The target is a MerR family transcriptional regulator from Actinomycetes.

Target sequence: MRIGELSRRTGASPRSLRHYEDQGLISSRRTPGGHREYGEETLERVDRVRGLLGAGLNLATIRDLLPCLYARERGEPAPDLLDHLCAERERVTRSIHELEHMREALDSVIHRSADVGGTLVGGSRVEAAATLADK

Starting nanobody, numbered sequentially: QVQLQESGGGLVQPGGSLRLSCAASGSVASILRMGWYRQPPGKQREWVATINKYGVISYADSVKGRFAISRDNAKNTVYLQMNDLKPEDTAVYYCNALLFLGSSWGQGTQVTVSS

Predicted structure:
């Protein structure tokens, strides 16, 4: 199929499809007329790439994982799969720690705003802010 | 391993409505996205609608405004409400679940739109 049909059937833009090809996630063949054509297996590959991106994986991680996932699905050895999964788990763990740190920073600012609000008694808006900060 | 069971297909007149259901069982916590695909007679399978684990919904242009996908997390069930049905919506409808390691497909349910 041509890139336009692949785009319609997968919901991926032609720009995204060209980017996936440049990253080695999908491939095309040339027809005798010199046009790019994609096989039917490309539909499943594009659908999986889009689904994994939507789940929060980045394209570089998908590029590393996808060959291992296909090898495993064919019953072939996938010796690097565990290393790639562990690396992704570590990346997710670091992101959790960063979000926890950000939440702690916000809590500190909220707590200080409640203290200042109590000191500056005069406006109901200041007292309402101090009250809303209490969790 | 995830198992999918579709239901709700049938025969309906043009302009009518149907609601498809897909119940997931097994390792349901591993599901990243669920969705619907269809295979019209004599044609290749095509994407219809998806909902991911964060509730992000996408539709094919051919069904936008007529179809609505939804999810009941307590029942691990995804629904496709199909309104204003047209003869070109006639197909076998398949439920799909994307997992981190592979995907799972239902057996399909027939939808026929005919006067």
């Amino acid at each position: 199929m041509r890139i336009g049909e692949l785009s319609r059937r997968t919901g991926a833009s032609p720009r995204s499809l060209r980017h996936y090809e440049d990253q080695g996630l999908i491939s095309s063949r040339r027809t005798p007329g010199g046009h790019r054509e994609y096989g039917e297996e490309t539909l499943e590959r594009v659908d999986r790439v889009r689904g994994l991106l939507g789940a929060g994986l980045n394209l570089a991680t998908i590029r590393d994982l996808l060959p291992c996932l296909y090898a495993r699905e064919r019953g072939e050895p996938a010796p690097d799969l565990l290393d790639h999964l562990c690396a992704e788990r570590e990346r997710v763990t670091r992101s959790i720690h960063e979000l926890e740190h950000m939440r702690e920073a916000l809590d500190s600012v909220i707590h200080r705003s409640a203290d200042v609000g109590g000191t500056l008694v005069g406006g109901s808006r200041v007292e309402a802010a101090a009250t809303l900060a209490d969790k | 391993q995830v198992q999918l069971q579709e239901s709700g297909g049938g025969l309906v007149q043009p302009g009518g409505s149907l609601r498809l259901s897909c119940a997931a069982s097994g390792s349901v916590a591993s599901i990243l996205r669920m969705g619907w695909y269809r295979q019209p007679p004599g044609k290749q399978r095509e994407w219809v609608a998806t909902i991911n684990k964060y509730g992000v919904i996408s539709y094919a242009d051919s069904v936008k405004g007529r179809f609505a996908i939804s999810r009941d997390n307590a029942k691990n069930t995804v629904y496709l409400q199909m309104n204003d049905l047209k003869p070109e919506d006639t197909a076998v409808y398949y439920c799909n679940a994307l997992l981190f390691l592979g995907s799972s497909w239902g057996q399909g349910t027939q939808v026929t739109v005919s006067s």

However plausible, the structures and binding effects here are all computed, not measured.

Problem: Leu101, in the binder's CDR3, rests against the target's Leu69. Going by predicted binding, would you keep the L101I mutant or drop it?

Solution: Drop it; predicted binding suffers, and no reliable pose emerges. Isoleucine is just as hydrophobic but branches nearer the backbone, so shape probably matters here.

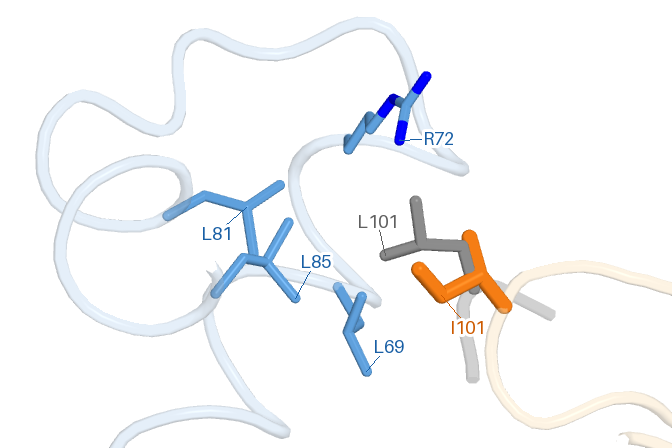
L101I near the target's Leu69, Arg72, Leu81 and Leu85, with the old side chain gray, the new one orange and target residues blue. The close-ups each come from a single predicted structure, whose polar contacts are dashed; only those that persist from model to model count as bonds in the text.

Problem: The binder's Arg33 (CDR1) makes a salt bridge and a backbone hydrogen bond with the target's Asp47, while its Leu98 (CDR3) touches the target's Gly51. What would you expect R33M with L98Q to do to binding?

Solution: Strengthen it, by prediction, and this mutant becomes the baseline. Met33 lies against the target's Arg50 and Gly51, and Gln98 against its Asp47. The binder's Leu32 also gains the target's Gly51 and Leu52, and its Asn52 packs against the target's Gly54. Closer packing may outweigh the lost salt bridge, though this comparison cannot credit either mutation alone.

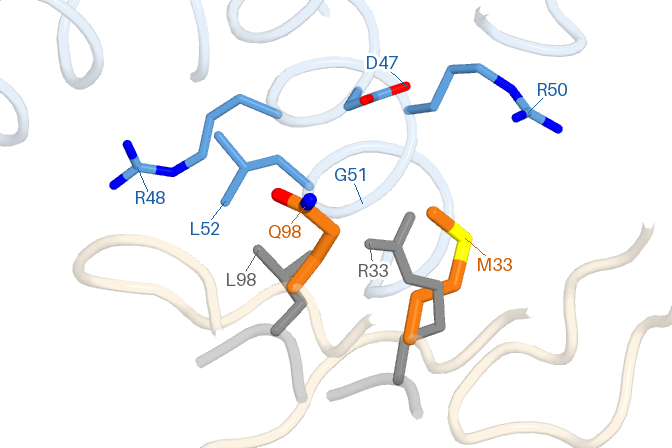
R33M and L98Q near the target's Asp47, Arg50 and Gly51.

Problem: The binder's Leu32 (CDR1) covers the target's Gly51, Leu52 and Ala55, and its Gly102 (CDR3) hydrogen-bonds through the backbone to the target's Glu73. Claim: the L32F, G102A mutant binds about as well as the baseline. True or false?

Solution: False; predicted binding is far worse, with no dependable pose. Both mutations add bulk at existing contacts, and either might be responsible.

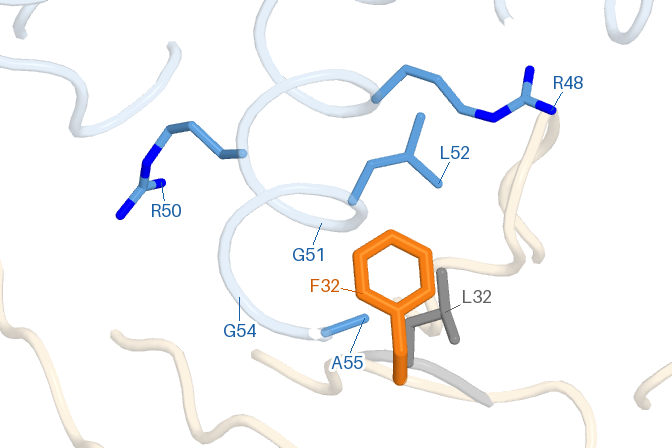
L32F laid onto the baseline's pose, near the target's Gly51, Leu52 and Ala55.

Problem: Ser58, in the binder's CDR2, only grazes the target's Arg50. Classify predicted binding after S58Y as increased, decreased or unchanged.

Solution: Sharply decreased, and the complex cannot be modelled with confidence. So faint a contact does not explain the loss, although a large side chain may simply lack room.

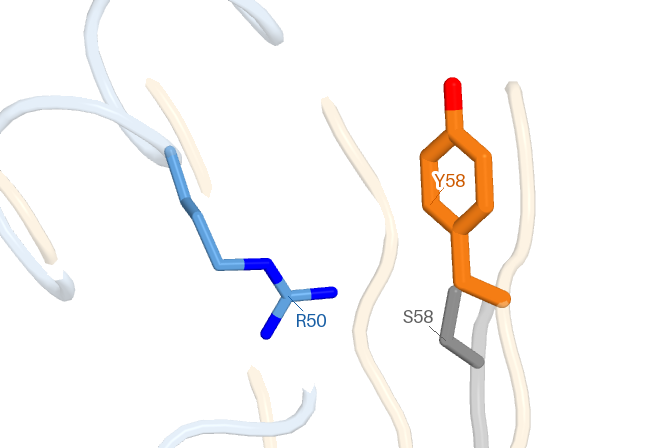
S58Y near the target's Arg50.

Problem: The binder's Ser58 brushes the target's Arg50, and its Gly102 bonds to the target's Glu73. Can you tell me whether S58L with G102A improves affinity?

Solution: No, predicted affinity drops steeply, leaving the pose uncertain. Crowding at 58 would fit the tyrosine result, but G102A could also be the cause.

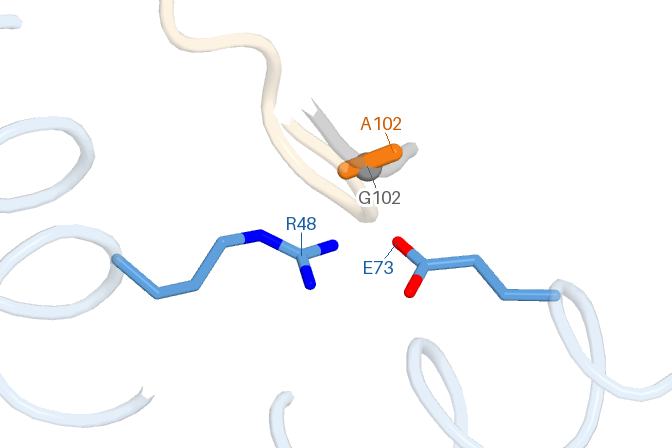
G102A laid onto the baseline's pose, near the target's Arg48 and Glu73.

Problem: In the baseline, Leu101 touches the target's Leu69 and Glu73, beside the backbone bond from Gly102. Would you keep or drop L101Y with G102D?

Solution: Drop it; modelled binding suffers badly, and no clear pose is found. Tyrosine may be too large, and aspartate could repel the target's Glu73.

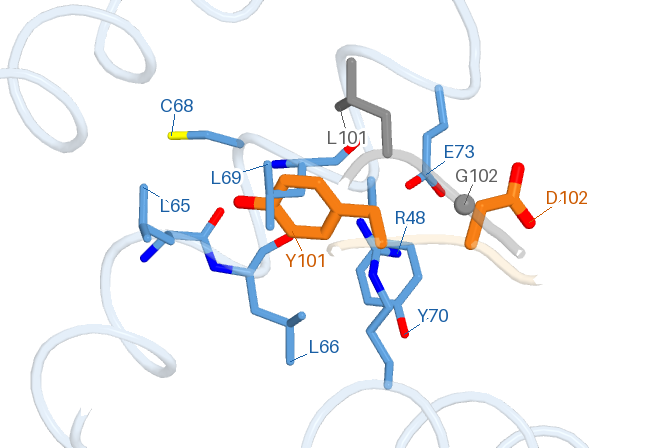
L101Y and G102D laid onto the baseline's pose, near the target's Leu69 and Glu73.

Problem: Take the same binder pair, Leu101 and Gly102, at the target's Leu69 and Glu73. What should L101V with G102F do to binding?

Solution: Greatly weaken it, the prediction says, with no convincing placement. Valine branches early like isoleucine, while phenylalanine may restrict a loop that needs glycine's flexibility. The two effects cannot be separated.

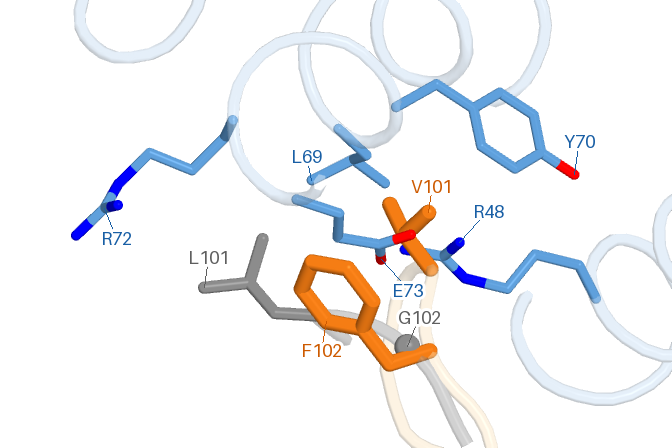
L101V and G102F laid onto the baseline's pose, near the target's Leu69 and Glu73.

Problem: In CDR3, Leu99 scarcely reaches the target's Arg48, while Leu101 meets its Leu69 and Glu73. Claim: L99Y with L101H leaves binding about the same. True or false?

Solution: False; the mutant is predicted to bind far worse and has no trustworthy pose. Polar histidine may be a poor substitute for leucine, though Tyr99 could contribute.

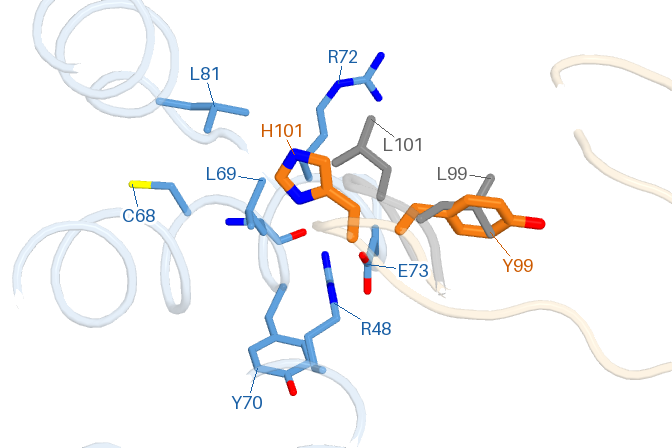
L99Y and L101H laid onto the baseline's pose, near the target's Arg48, Leu69 and Glu73.

Problem: The binder's Leu32 sits on the target's Gly51, Leu52 and Ala55. Is binding increased, decreased or unchanged by L32Y alone?

Solution: Greatly decreased in the prediction, with the pose unresolved. Glycine and alanine let the binder approach this helix closely, probably leaving little space for an aromatic ring.

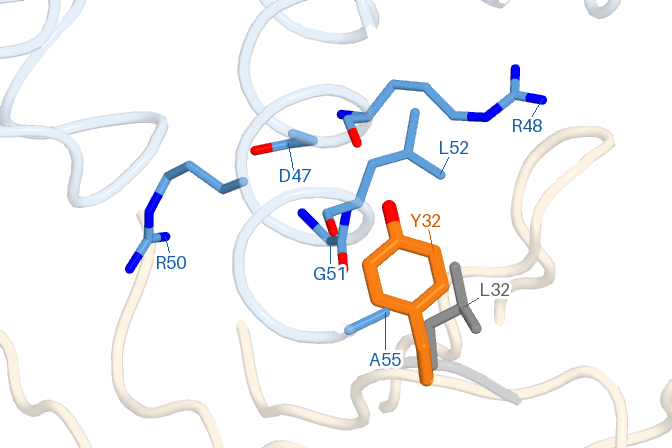
L32Y laid onto the baseline's pose, near the target's Gly51, Leu52 and Ala55.

Problem: Stay with the binder's Leu32 on that same patch. Does L32K improve affinity?

Solution: No, computed affinity falls heavily, and no firm pose appears. Lysine is slimmer than a ring but brings charge to a nonpolar surface. The position seems to need both modest size and hydrophobicity.

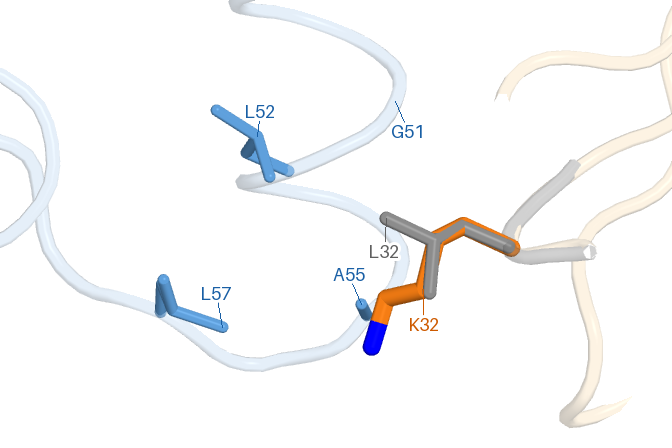
L32K laid onto the baseline's pose, near the target's Gly51, Leu52, Ala55 and Leu57.

Problem: Phe100, in CDR3, nestles among the target's Leu52, Leu69 and Leu85, and its backbone hydrogen-bonds to the target's Arg48. Keep F100W or drop it?

Solution: Drop it; predicted binding is far weaker and the pose unreliable. The leucine pocket presumably accommodates phenylalanine's single ring better than tryptophan's fused pair.

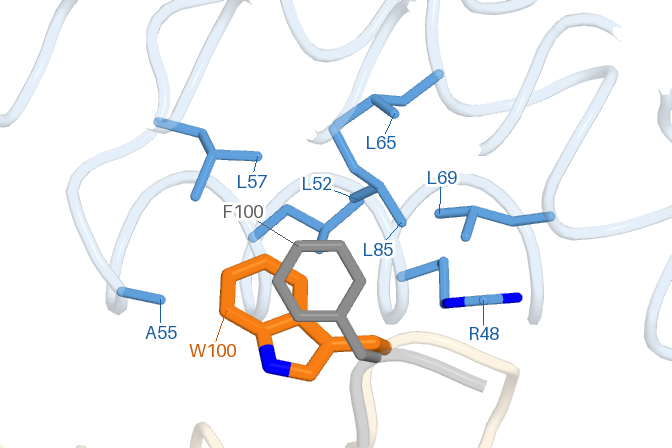
F100W laid onto the baseline's pose, near the target's Leu52, Leu69 and Leu85.

Problem: Tyr54, in the binder's CDR2, packs against the target's Ala55 and hydrogen-bonds to its backbone. What would you expect of Y54M?

Solution: Stronger predicted binding, making this the baseline. Yet Met54 only skims the target's Gly54. The binder also loses Lys53's packing on the target's Ala55 and Phe100's bond to the target's Arg48. These contacts do not account for the gain.

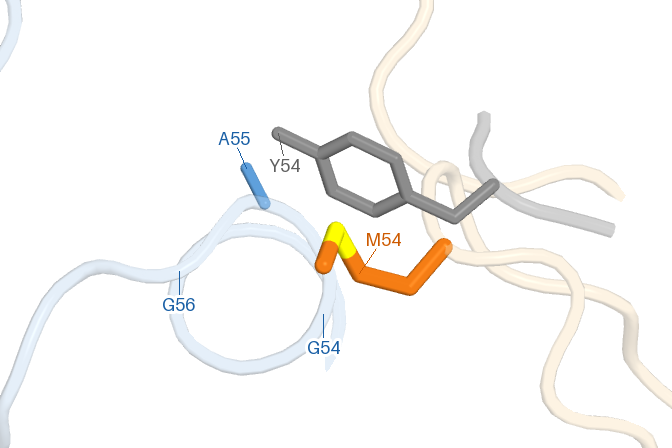
Y54M near the target's Gly54, Ala55 and Gly56.

Problem: The binder's Met54 lightly touches the target's Gly54, and its Gln98 lies against the target's Asp47. Claim: M54T with Q98E binds about as well as the baseline. True or false?

Solution: False; modelled binding is far worse, without a credible pose. Glutamate beside the target's Asp47 would bring two negative charges together, a plausible cause, though Thr54 may share the blame.

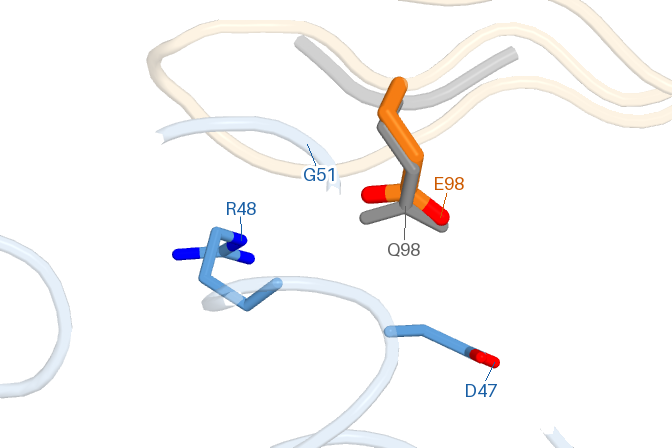
Q98E near the target's Asp47, Arg48 and Gly51.

Problem: Lys53, in the binder's CDR2, now makes only glancing contact with the target's Gly54 and Ala55. Classify the effect of K53I on binding.

Solution: Predicted binding is increased, and the mutation joins the baseline. Ile53 packs against the target's Ala55, whose methyl group probably suits a hydrophobic neighbor better than a charged one.

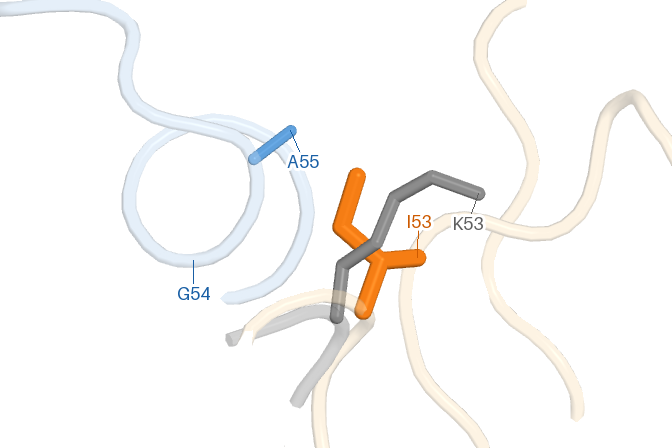
K53I near the target's Gly54 and Ala55.

Problem: The binder's Met33 rests on the target's Arg50 and Gly51. Does restoring arginine with M33R improve affinity?

Solution: No, predicted affinity drops. The salt bridge to the target's Asp47 returns, and the binder's Gln98 gains contact with the target's Arg48. However, Arg33 sits near the target's positively charged Arg50, which loses its hydrogen bond from the binder's Thr50. Repulsion and lost packing probably outweigh the bridge.

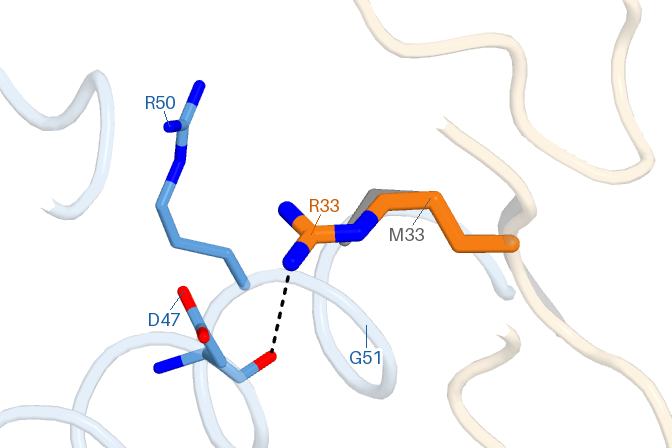
M33R near the target's Asp47, Arg50 and Gly51.

Problem: The binder's Met33 contacts the target's Arg50 and Gly51, and its Gly102 bonds to the target's Glu73. Would you keep or drop M33E with G102D?

Solution: Drop it; predicted binding suffers severely. Glu33 still touches the target's Gly51 and forms a salt bridge with its Arg50, which swaps a hydrogen bond from the binder's Thr50 for one from Tyr37. But Asp102 holds no stable contact, the binder's Leu32 loses the target's Gly51, and its Phe100 loses the target's Leu65. The bridge apparently cannot offset these losses, which cannot be assigned to either mutation alone.

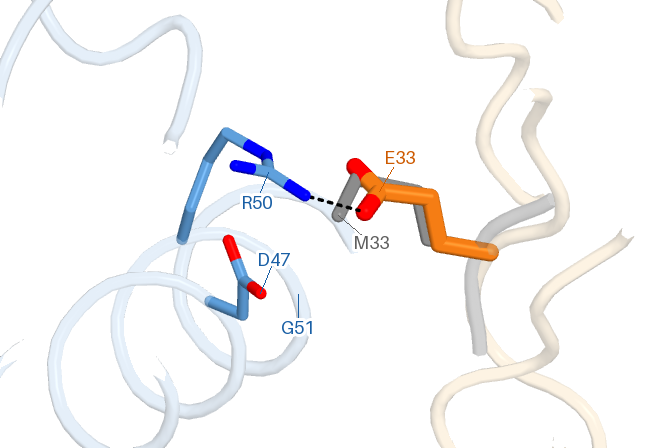
M33E near the target's Asp47, Arg50 and Gly51.

The best design carries R33M, K53I, Y54M and L98Q. It has a confidently modelled interface and is predicted to bind far better than the starting nanobody.

Final sequence: QVQLQESGGGLVQPGGSLRLSCAASGSVASILMMGWYRQPPGKQREWVATINIMGVISYADSVKGRFAISRDNAKNTVYLQMNDLKPEDTAVYYCNAQLFLGSSWGQGTQVTVSS

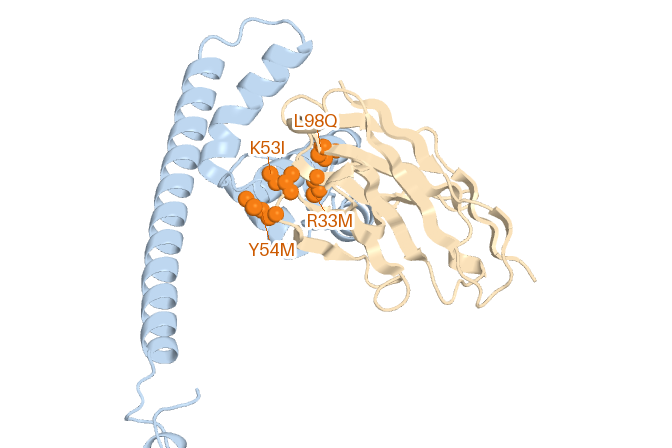
The final complex, with the target pale blue, the binder pale orange and side chains that differ from the start as orange spheres.

The predictions favor closely fitting hydrophobic side chains on the binder: Leu32 over the target's Gly51, Leu52 and Ala55; Ile53 against its Ala55; Phe100 among its Leu52, Leu65, Leu69 and Leu85; and Leu101 on its Leu69. Near the target's oppositely charged Asp47 and Arg50, they favor neutral Met33 and Gln98. Methionine beats tyrosine at binder position 54, for unclear reasons.

Hydrogen bonds complete the modelled interface. The binder's framework Tyr37 reaches the target's Asp47, while Gln44, Arg45 and Trp47 hold the target's Arg8 and Arg9. The binder's Thr50 bonds to the target's Arg50, and the backbones of Phe100 and Gly102 bond to its Arg48 and Glu73, respectively.

The predictions argue against rings or charge at binder position 32, extra bulk at 58 or 100, replacing Leu101, and salt bridges that cost packing. Gly102 is also best left alone, though it was only ever changed alongside another residue.